The target is a RusA-family endodeoxyribonuclease from Campylobacter, or possibly one domain of it. The binding site lies mostly on β-strands, with some adjoining loop residues, and mixes charged side chains with hydrophobic ones.

Target sequence: MKLVYVLRLENLTYNPVPYKRTTQRQKWVDKGYKKYLAFKELLRWQFKAQNKAEPRLSGRYHVSIVATYKDKTHGDTDNIAKGVNDALFSDDKLVSGDYDFRYGKFGGLEVKIYKVE

The binder is an antibody Fv with a heavy chain (HC) and a light chain (LC), each numbered sequentially.

Starting design: VH: EVQLQESGPSLVKPSQTLSLTCSVTGDSVSKGSYSWIRKFPGNKLEYMGYIFDGGITLYHPSLKSRISITRDTSKNQHYLQLSSVTTEDTATYYCANTRAKYWGEGTLVTVSA VL: DIVLTQSPATLSVTPGDSVSLSCRASQSIGEYLHWYQQKSHESPRLLIKYAEQRLSGIPSRFSGSGSGTDFTLSINSVETEDFGMYFCQQNESLPATFGGGTKLEIK

Predicted starting complex, target first:
């Protein structure tokens, strides 16, 4: 596999936001879902800006993720990878990944995307 | 807690294939990602390659023609094969998870005529 | 490949001394530098990840610092159990690479 894209979010004043699922009705009132949608839009916009590519990747990929938390007020970290896959890929069933986290002065996220085959 | 254990022969002749098994407990090989690392005489450590979830592999460029990392999810094991070995492949072989927090005990493999 | 150069190759110290071990990368790796300890007849043990973050159960006398290309592992008041090999490892670029190691030995 070959590294094809890198997405870096740095100096966030908040922790990376995990994937949140909601229903069609609840999406208008669910503050957690709105927070996730805002973060998803940031991911997609920054991916396009940094890689000059559409954040709708198709095909087989491996994704390596390191989240930086500014404090311990974060939730379950497993959902960070799901959120990244939801933001950047047209079919996340073709995406494998590995995930780690660390602490720092600011929130952040590093996403390395490898094309398989 | 994740535990890893290498097994296989301790002596291999030059030109043969080195075959090692890593047995995993406390984690599922089908969902986890693992690596093989070796330590040469003289204390030099080398990542040999990775097997990620879904069975995708990444090999060290210097080994890509000789290495194969595979898995058997029903036995919760993953495997290293290194073909055409020479005495320069004499090392202690470790299996580890991808980010090398958990390591097996290591097994010394000597390549000698 | 990213080359990690560790220095010195050997440190001879008396228990109670404080020491610093150096790791230098051939190109910037940000903070993606990790420190391992390996004692005789044991597997490597991860001490510090991402330059400065001590893992749970690692004594506070171990600390890490650095960013980019220059990194330091410090041991404040070496204890007899600390003697052994120390390796740095980077995973900014796959495949990950290790430094050549520093041997910490009793004087």
């Amino acid at each position: 596999m070959k590294l094809v894209y890198v997405l870096r979010l740095e100096n966030l004043t908040y922790n990376p936001v995990p994937y949140k699922r909601t229903t069609q009705r609840q999406k208008w009132v669910d503050k957690g879902y709105k927070k996730y949608l805002a973060f998803k839009e940031l991911l997609r916009w920054q991916f396009k800006a940094q890689n000059k590519a559409e954040p709708r990747l198709s095909g087989r990929y491996h994704v390596s993720i390191v989240a930086t938390y500014k404090d311990k007020t974060h939730g379950d970290t497993d959902n960070i990878a799901k959120g990244v896959n939801d933001a950047l890929f047209s079919d996340d069933k073709l995406v494998s990944g590995d995930y780690d986290f660390r602490y720092g002065k600011f929130g952040g996220l590093e996403v390395k995307i490898y094309k398989v085959e | 807690e994740v535990q890893l254990q290498e097994s296989g022969p301790s002596l291999v002749k030059p030109s043969q294939t080195l075959s090692l098994t890593c047995s995993v407990t406390g984690d599922s090989v089908s969902k986890g990602s693992y690596s093989w690392i070796r330590k040469f005489p003289g204390n030099k450590l080398e990542y040999m390659g990775y097997i990620f979830d879904g069975g995708i592999t990444l090999y060290h460029p210097s080994l890509k023609s000789r290495i194969s990392i595979t898995r058997d999810t029903s036995k919760n094991q993953h495997y290293l094969q290194l073909s055409s070995v020479t005495t320069e492949d004499t090392a202690t072989y470790y299996c580890a998870n991808t980010r090398a927090k958990y390591w097996g005990e290591g097994t010394l493999v000597t390549v000698s005529a | 490949d990213i080359v990690l150069t560790q220095s010195p190759a050997t440190l001879s110290v008396t228990p109670g001394d404080s020491v610093s071990l150096s790791c230098r990368a051939s190109q910037s790796i940000g903070e993606y530098l990790h420190w391992y300890q390996q004692k005789s007849h044991e597997s490597p043990r991860l001490l510090i990840k991402y330059a400065e973050q001590r893992l749970s159960g690692i004594p506070s006398r171990f600390s890490g610092s650095g960013s980019g290309t220059d990194f330091t592992l410090s041991i404040n008041s070496v204890e007899t159990e600390d003697f052994g090999m120390y390796f740095c490892q980077q995973n900014e670029s796959l495949p990950a690479t290790f430094g050549g190691g520093t041997k910490l030995e009793i004087k």

All structures and binding outcomes here come from computation, and none has been measured. Each mutant is made from the template, the best design so far, and compared with it. Residues marked HC or LC belong to the binder, and unmarked ones to the target.

## Mutant 1

HC S33T, HC R99H, LC Y32V and LC L94W together have a strongly detrimental predicted effect on affinity. No reliable pose emerges. In the template, HC R99 in CDR-H3 forms a salt bridge with D98, and LC Y32 in CDR-L1 hydrogen-bonds to E110. Histidine and valine are poorly suited to those roles, but no single mutation can be blamed.

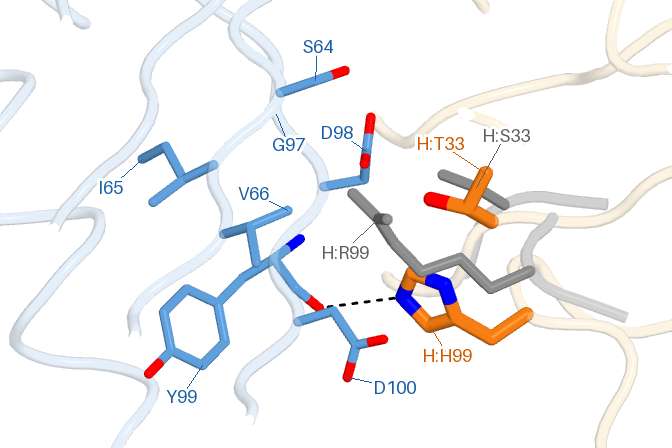
HC R99H and HC S33T near target G97, D98 and D100, with old side chains gray, new ones orange and target residues blue. Here and below, any dashes link polar atoms that lie close in one sampled model; the description keeps to bonds found in a majority of the models.

## Mutant 2

LC L94I produces predicted binding equivalent to the template's. Both leucine and isoleucine at this CDR-L3 position pack against Y114, so the contact seems to tolerate either shape. The template keeps leucine.

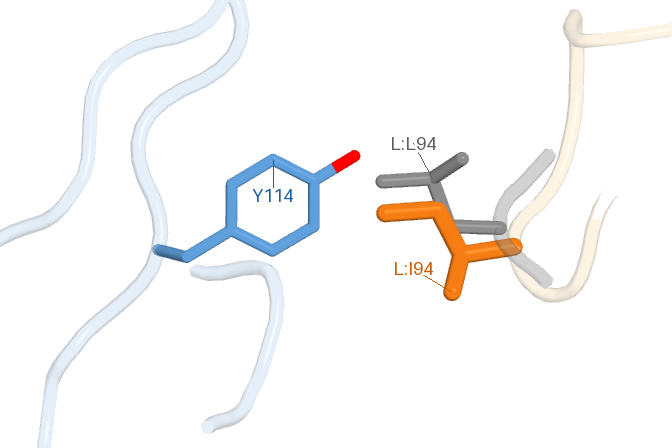
LC L94I beside target Y114.

## Mutant 3

HC F52S, HC D53H, HC R99T and LC Y50D give what is predicted to be a far poorer binder, with no dependable pose. The set removes the HC R99 salt bridge and two aromatic rings: HC F52, which rests on M1 and H62, and LC Y50, which covers V66, D100 and R102. These losses plausibly add up, although their shares are unknown.

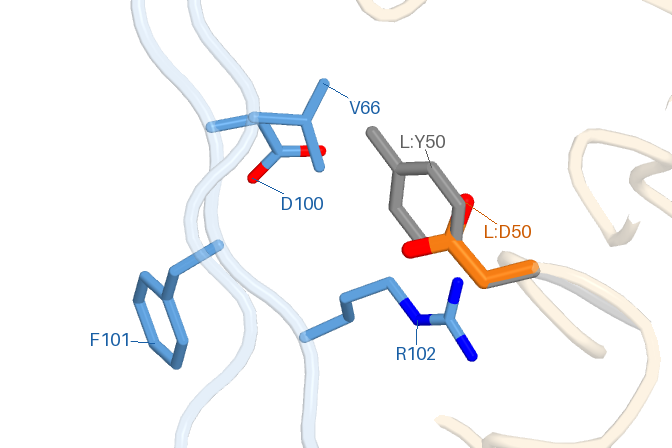
LC Y50D laid onto the earlier design's pose, near target V66, D100 and R102.

## Mutant 4

The LC Y50R mutant is expected to bind much more weakly, and its placement on the target is uncertain. The original CDR-L2 tyrosine both packs on the strand surface and hydrogen-bonds to D100. Arginine could in principle pair with D100, but it lacks the ring and brings positive charge near R102. Since one mutation is enough, the tyrosine appears central to the interface.

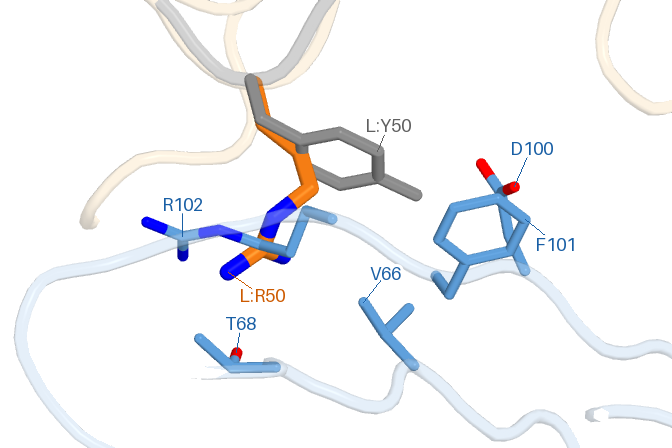
LC Y50R laid onto the earlier design's pose, near target V66, D100 and R102.

## Mutant 5

With HC F52H, modelled binding deteriorates sharply. This CDR-H2 residue still packs against H62 but trades M1 for S96. Its neighbour HC D53 loses a hydrogen bond to the G97 backbone, and a new one from HC R99 to S64 does not compensate. A smaller, more polar ring probably seats the loop less well than phenylalanine.

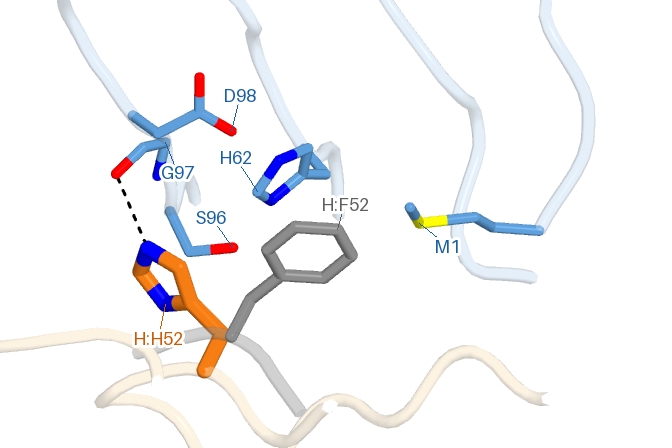
HC F52H among target M1, H62, S96 and G97.

## Mutant 6

Introducing HC I56V is predicted to raise binding, and this mutant becomes the template. Valine, one carbon smaller, keeps the CDR-H2 contact with V116. The only other change is that LC E31 stops packing on R102, so the contacts do not explain the gain.

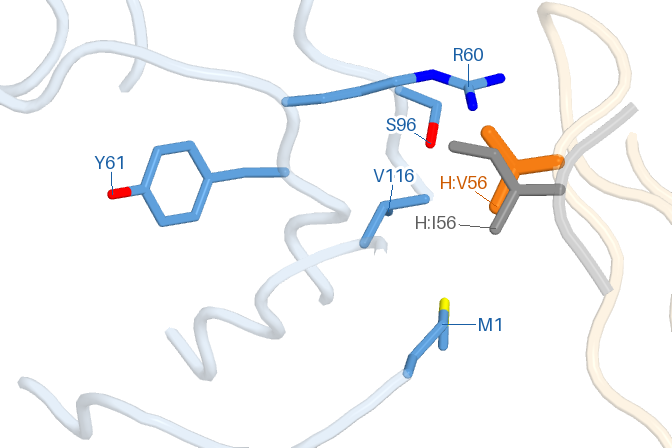
HC I56V near target M1, R60 and V116.

## Mutant 7

The predicted effect of LC G30R on affinity is beneficial. Glycine at this CDR-L1 position makes no consistent contact, whereas arginine forms salt bridges with E10 and E110 and packs against R8. The two acidic partners apparently outweigh the like charge of R8. The mutation is carried forward.

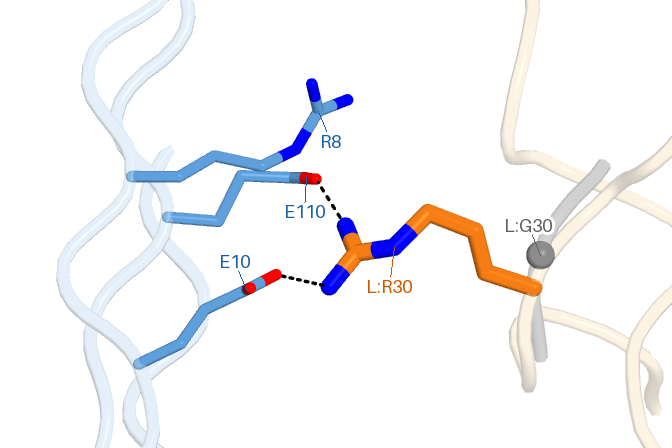
LC G30R with target R8, E10 and E110.

## Mutant 8

HC D53N leaves predicted binding about equal to the template's, and is not adopted. Like aspartate, asparagine in CDR-H2 packs against S96 and hydrogen-bonds to the G97 backbone. The negative charge therefore seems unnecessary.

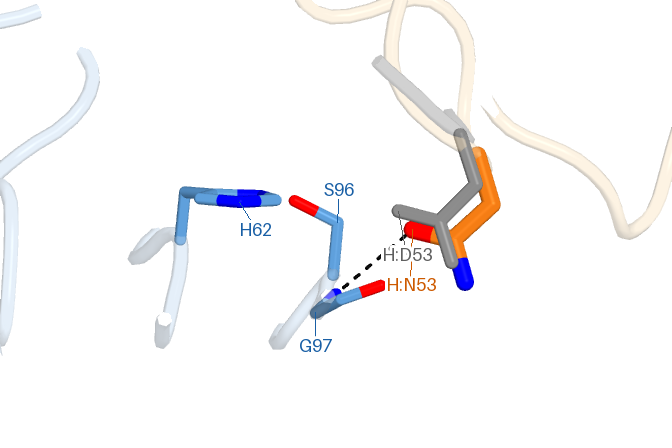
HC D53N near target S96 and G97.

## Mutant 9

HC D53E is predicted to be on par with the template, which stays unchanged. The longer glutamate makes the same contacts with S96 and G97, suggesting some latitude in length as well as charge.

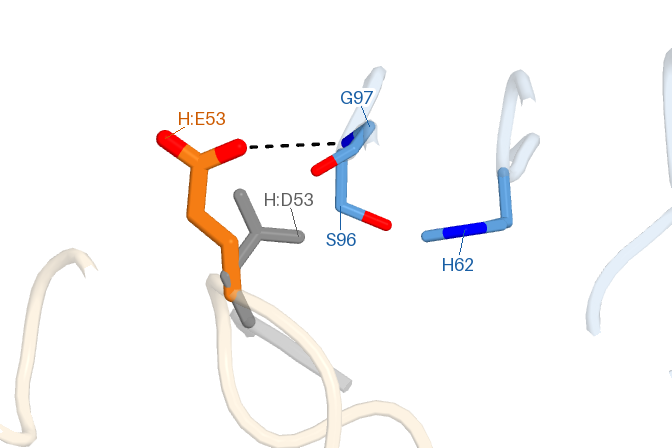
HC D53E near target S96 and G97.

## Mutant 10

The mutant combining HC D53E with LC Y32L, LC Y50P and LC E92V is expected to bind far more weakly. Proline makes none of the LC Y50 contacts, and leucine gives up the hold of LC Y32 on V66 and E110. In CDR-L3, valine loses the LC E92 salt bridges to R8 and K112 and lies against target L3 instead. The pose shifts, separating HC V56 from V116 and LC R30 from E10. HC D53E is neutral alone, so the LC mutations are the likelier cause.

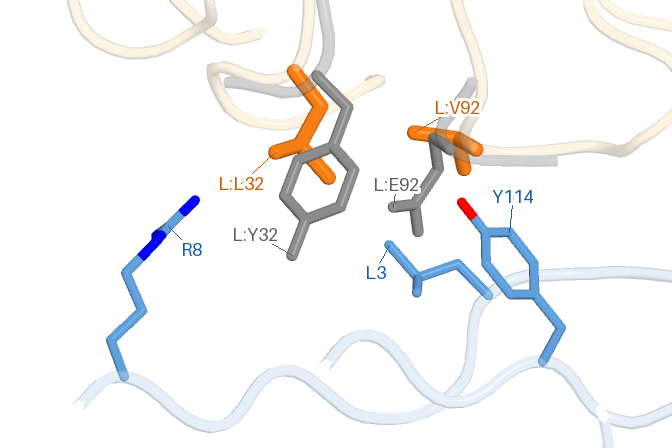
LC E92V and LC Y32L near target L3, R8 and Y114, with the old binder laid onto the new pose.

## Mutant 11

With HC R99D, predicted binding deteriorates. Arginine bridges to D98 and packs against D100, whereas aspartate loses both contacts and puts a negative charge beside D100. HC F52 gains some packing on D98, but this acidic patch evidently prefers a positive partner.

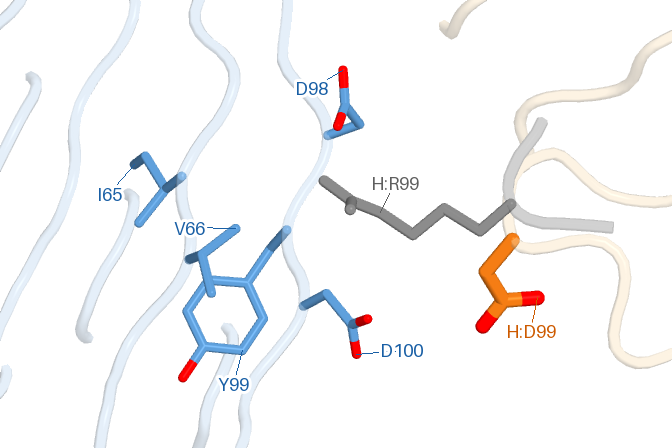
HC R99D near target D98 and D100.

## Mutant 12

Introducing HC K31D, HC T57F, HC L58P and LC Y32F lowers predicted binding. HC D31 in CDR-H1 now rests against the like-charged D98. Without its hydroxyl, LC F32 loses the hydrogen bond to E110 and only grazes the target. In CDR-H2, HC P58 keeps the M1 contact and HC F57 finds no partner, while HC D53 lets go of S96 and G97. The two nearby mutations may distort that loop, but no cause is isolated.

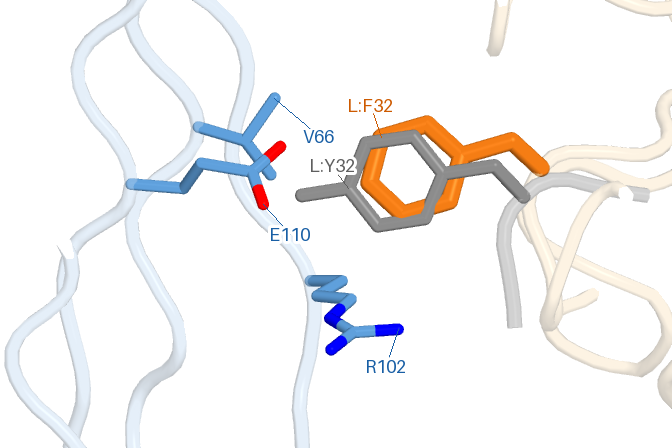
LC Y32F near target V66, R102 and E110.

## Mutant 13

The computed effect of LC Q53N on affinity is beneficial, making this mutant the template. The shorter CDR-L2 amide still packs against Y103 and hydrogen-bonds to its backbone. Packing on R102 drops out here, though it returns in later models. Asparagine may hold the same bond with less flexibility to lose, but no new contact accounts for the gain.

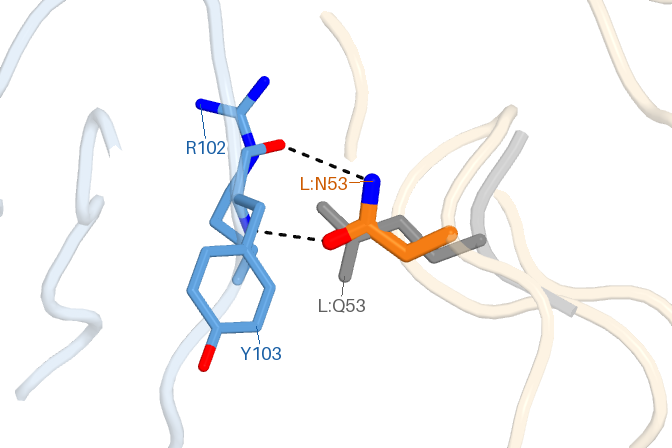
LC Q53N beside target R102 and Y103.

## Mutant 14

HC L58I, LC R30E, LC Y32H and LC N53K together produce much looser predicted binding. HC I58 keeps M1, while LC H32 and LC K53 retain their hydrogen bonds but lose their packing. LC E30 exchanges the salt bridges to E10 and E110 for one to R8, and sits unfavorably near E110. LC E92 also loses its bridge to R8, and HC F52 leaves M1. The charge reversal is a plausible contributor, though it is not tested alone.

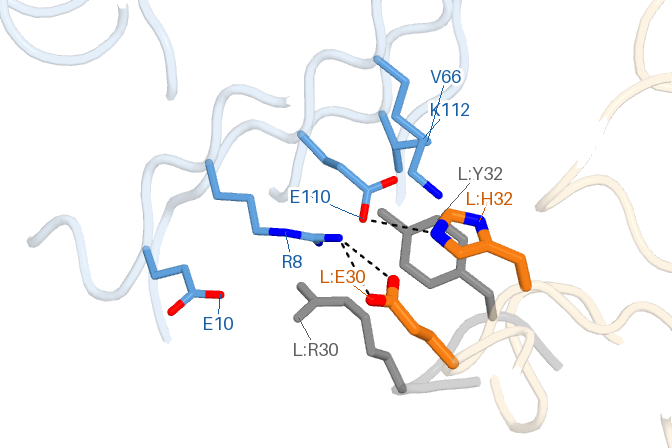
LC R30E and LC Y32H near target R8, E10, V66 and E110.

## Mutant 15

HC D53N, HC G54K, HC T98S and LC Y32S give what is predicted to be a better binder, and all four enter the template. In CDR-H2, HC G54 only brushes R60, whereas lysine packs against S96 and hydrogen-bonds to the K93 backbone. HC N53 keeps its contacts, and HC S98 in CDR-H3 just reaches D98. LC S32 abandons V66 and E110, and LC R30 loses its bridge to E110. The lysine is the most visible addition but cannot be credited alone. The contacts of LC Y32 are dispensable, at least in this combination.

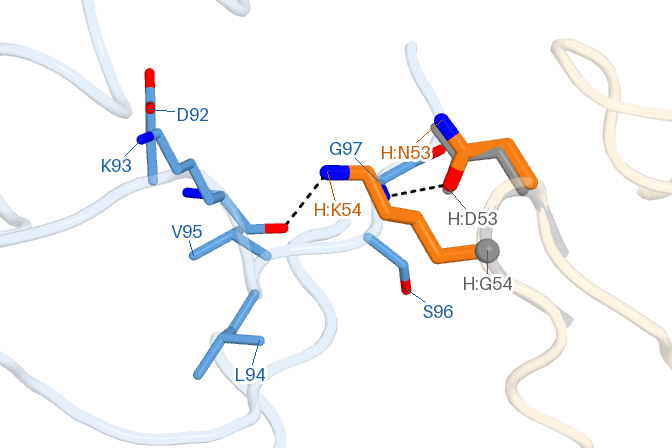
HC G54K and HC D53N near target K93, S96 and G97.

## Mutant 16

The mutant with HC R99V, LC E31D, LC Y50R and LC N53G is expected to bind much more weakly. HC V99 touches D100 but cannot bridge to D98, and LC G53 loses R102 and Y103. LC D31 keeps the salt bridge to R102 without the packing. LC R50 bridges to E110, but loses D100 and lies against the like-charged R102. New HC hydrogen bonds to the D92 and G97 backbones do not offset these losses. The result agrees with the earlier single mutations at LC 50 and HC 99.

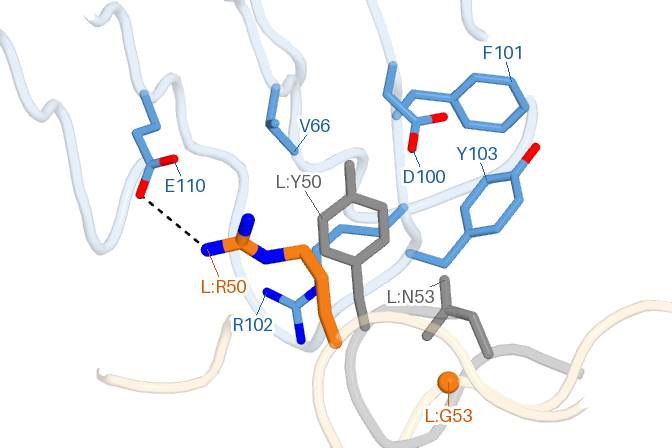
LC Y50R and LC N53G near target V66, D100, R102, Y103 and E110.

## Mutant 17

With HC S98N, predicted binding persists essentially unchanged. Asparagine packs against D98, which serine only grazes, but adds no hydrogen bond. The extra contact seems to matter little, and serine stays.

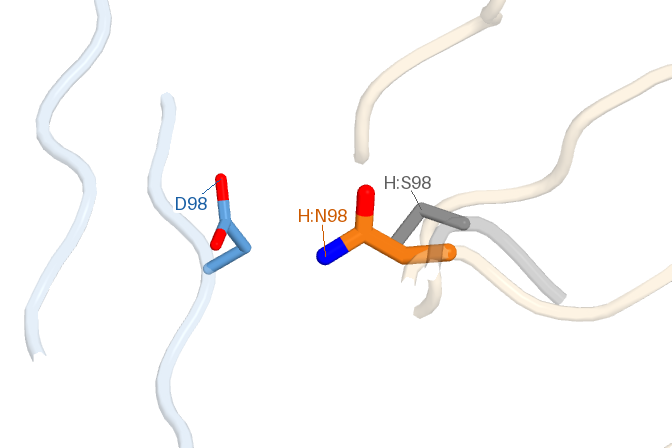
HC S98N beside target D98.

## Final design

The best design is mutant 15, which is predicted to bind far better than the starting design and has a confidently modelled interface. It carries HC D53N, HC G54K, HC I56V, HC T98S, LC G30R, LC Y32S and LC Q53N.

Final sequence: VH: EVQLQESGPSLVKPSQTLSLTCSVTGDSVSKGSYSWIRKFPGNKLEYMGYIFNKGVTLYHPSLKSRISITRDTSKNQHYLQLSSVTTEDTATYYCANSRAKYWGEGTLVTVSA VL: DIVLTQSPATLSVTPGDSVSLSCRASQSIRESLHWYQQKSHESPRLLIKYAENRLSGIPSRFSGSGSGTDFTLSINSVETEDFGMYFCQQNESLPATFGGGTKLEIK

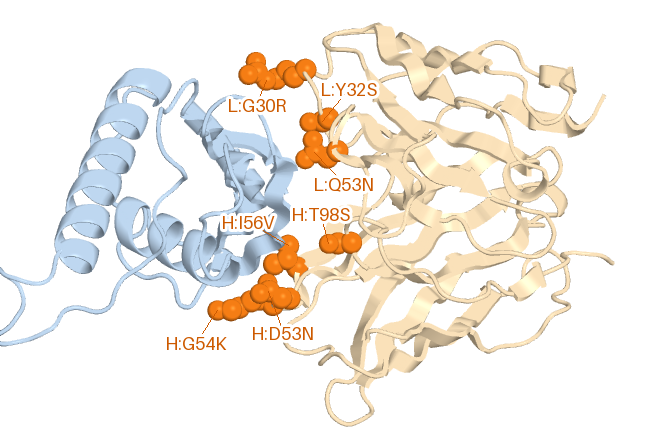
The final complex, with the target pale blue, the binder pale orange and side chains that differ from the start as orange spheres.

## What the target wants

The predictions favor two aromatic anchors: tyrosine at LC 50, over V66, D100 and R102, and phenylalanine at HC 52, against M1 and H62. They also favor complementary charges, with arginine at HC 99 for D98 and at LC 30 for E10. The final interface further pairs LC K49 with D100, LC E31 with R102, and LC E92 with R8 and K112, although none of these three is tested alone.

Around this core, valine is preferred to isoleucine at HC 56, and asparagine to glutamine at LC 53. HC 53 accepts aspartate, asparagine or glutamate for its bond to the G97 backbone. Lysine at HC 54 and serine at LC 32 are favored as part of one combination.

The predictions argue against arginine at LC 50, histidine at HC 52 and an acid at HC 99. Combinations that remove an aromatic anchor or either favored arginine also fare poorly, even when they create new contacts elsewhere.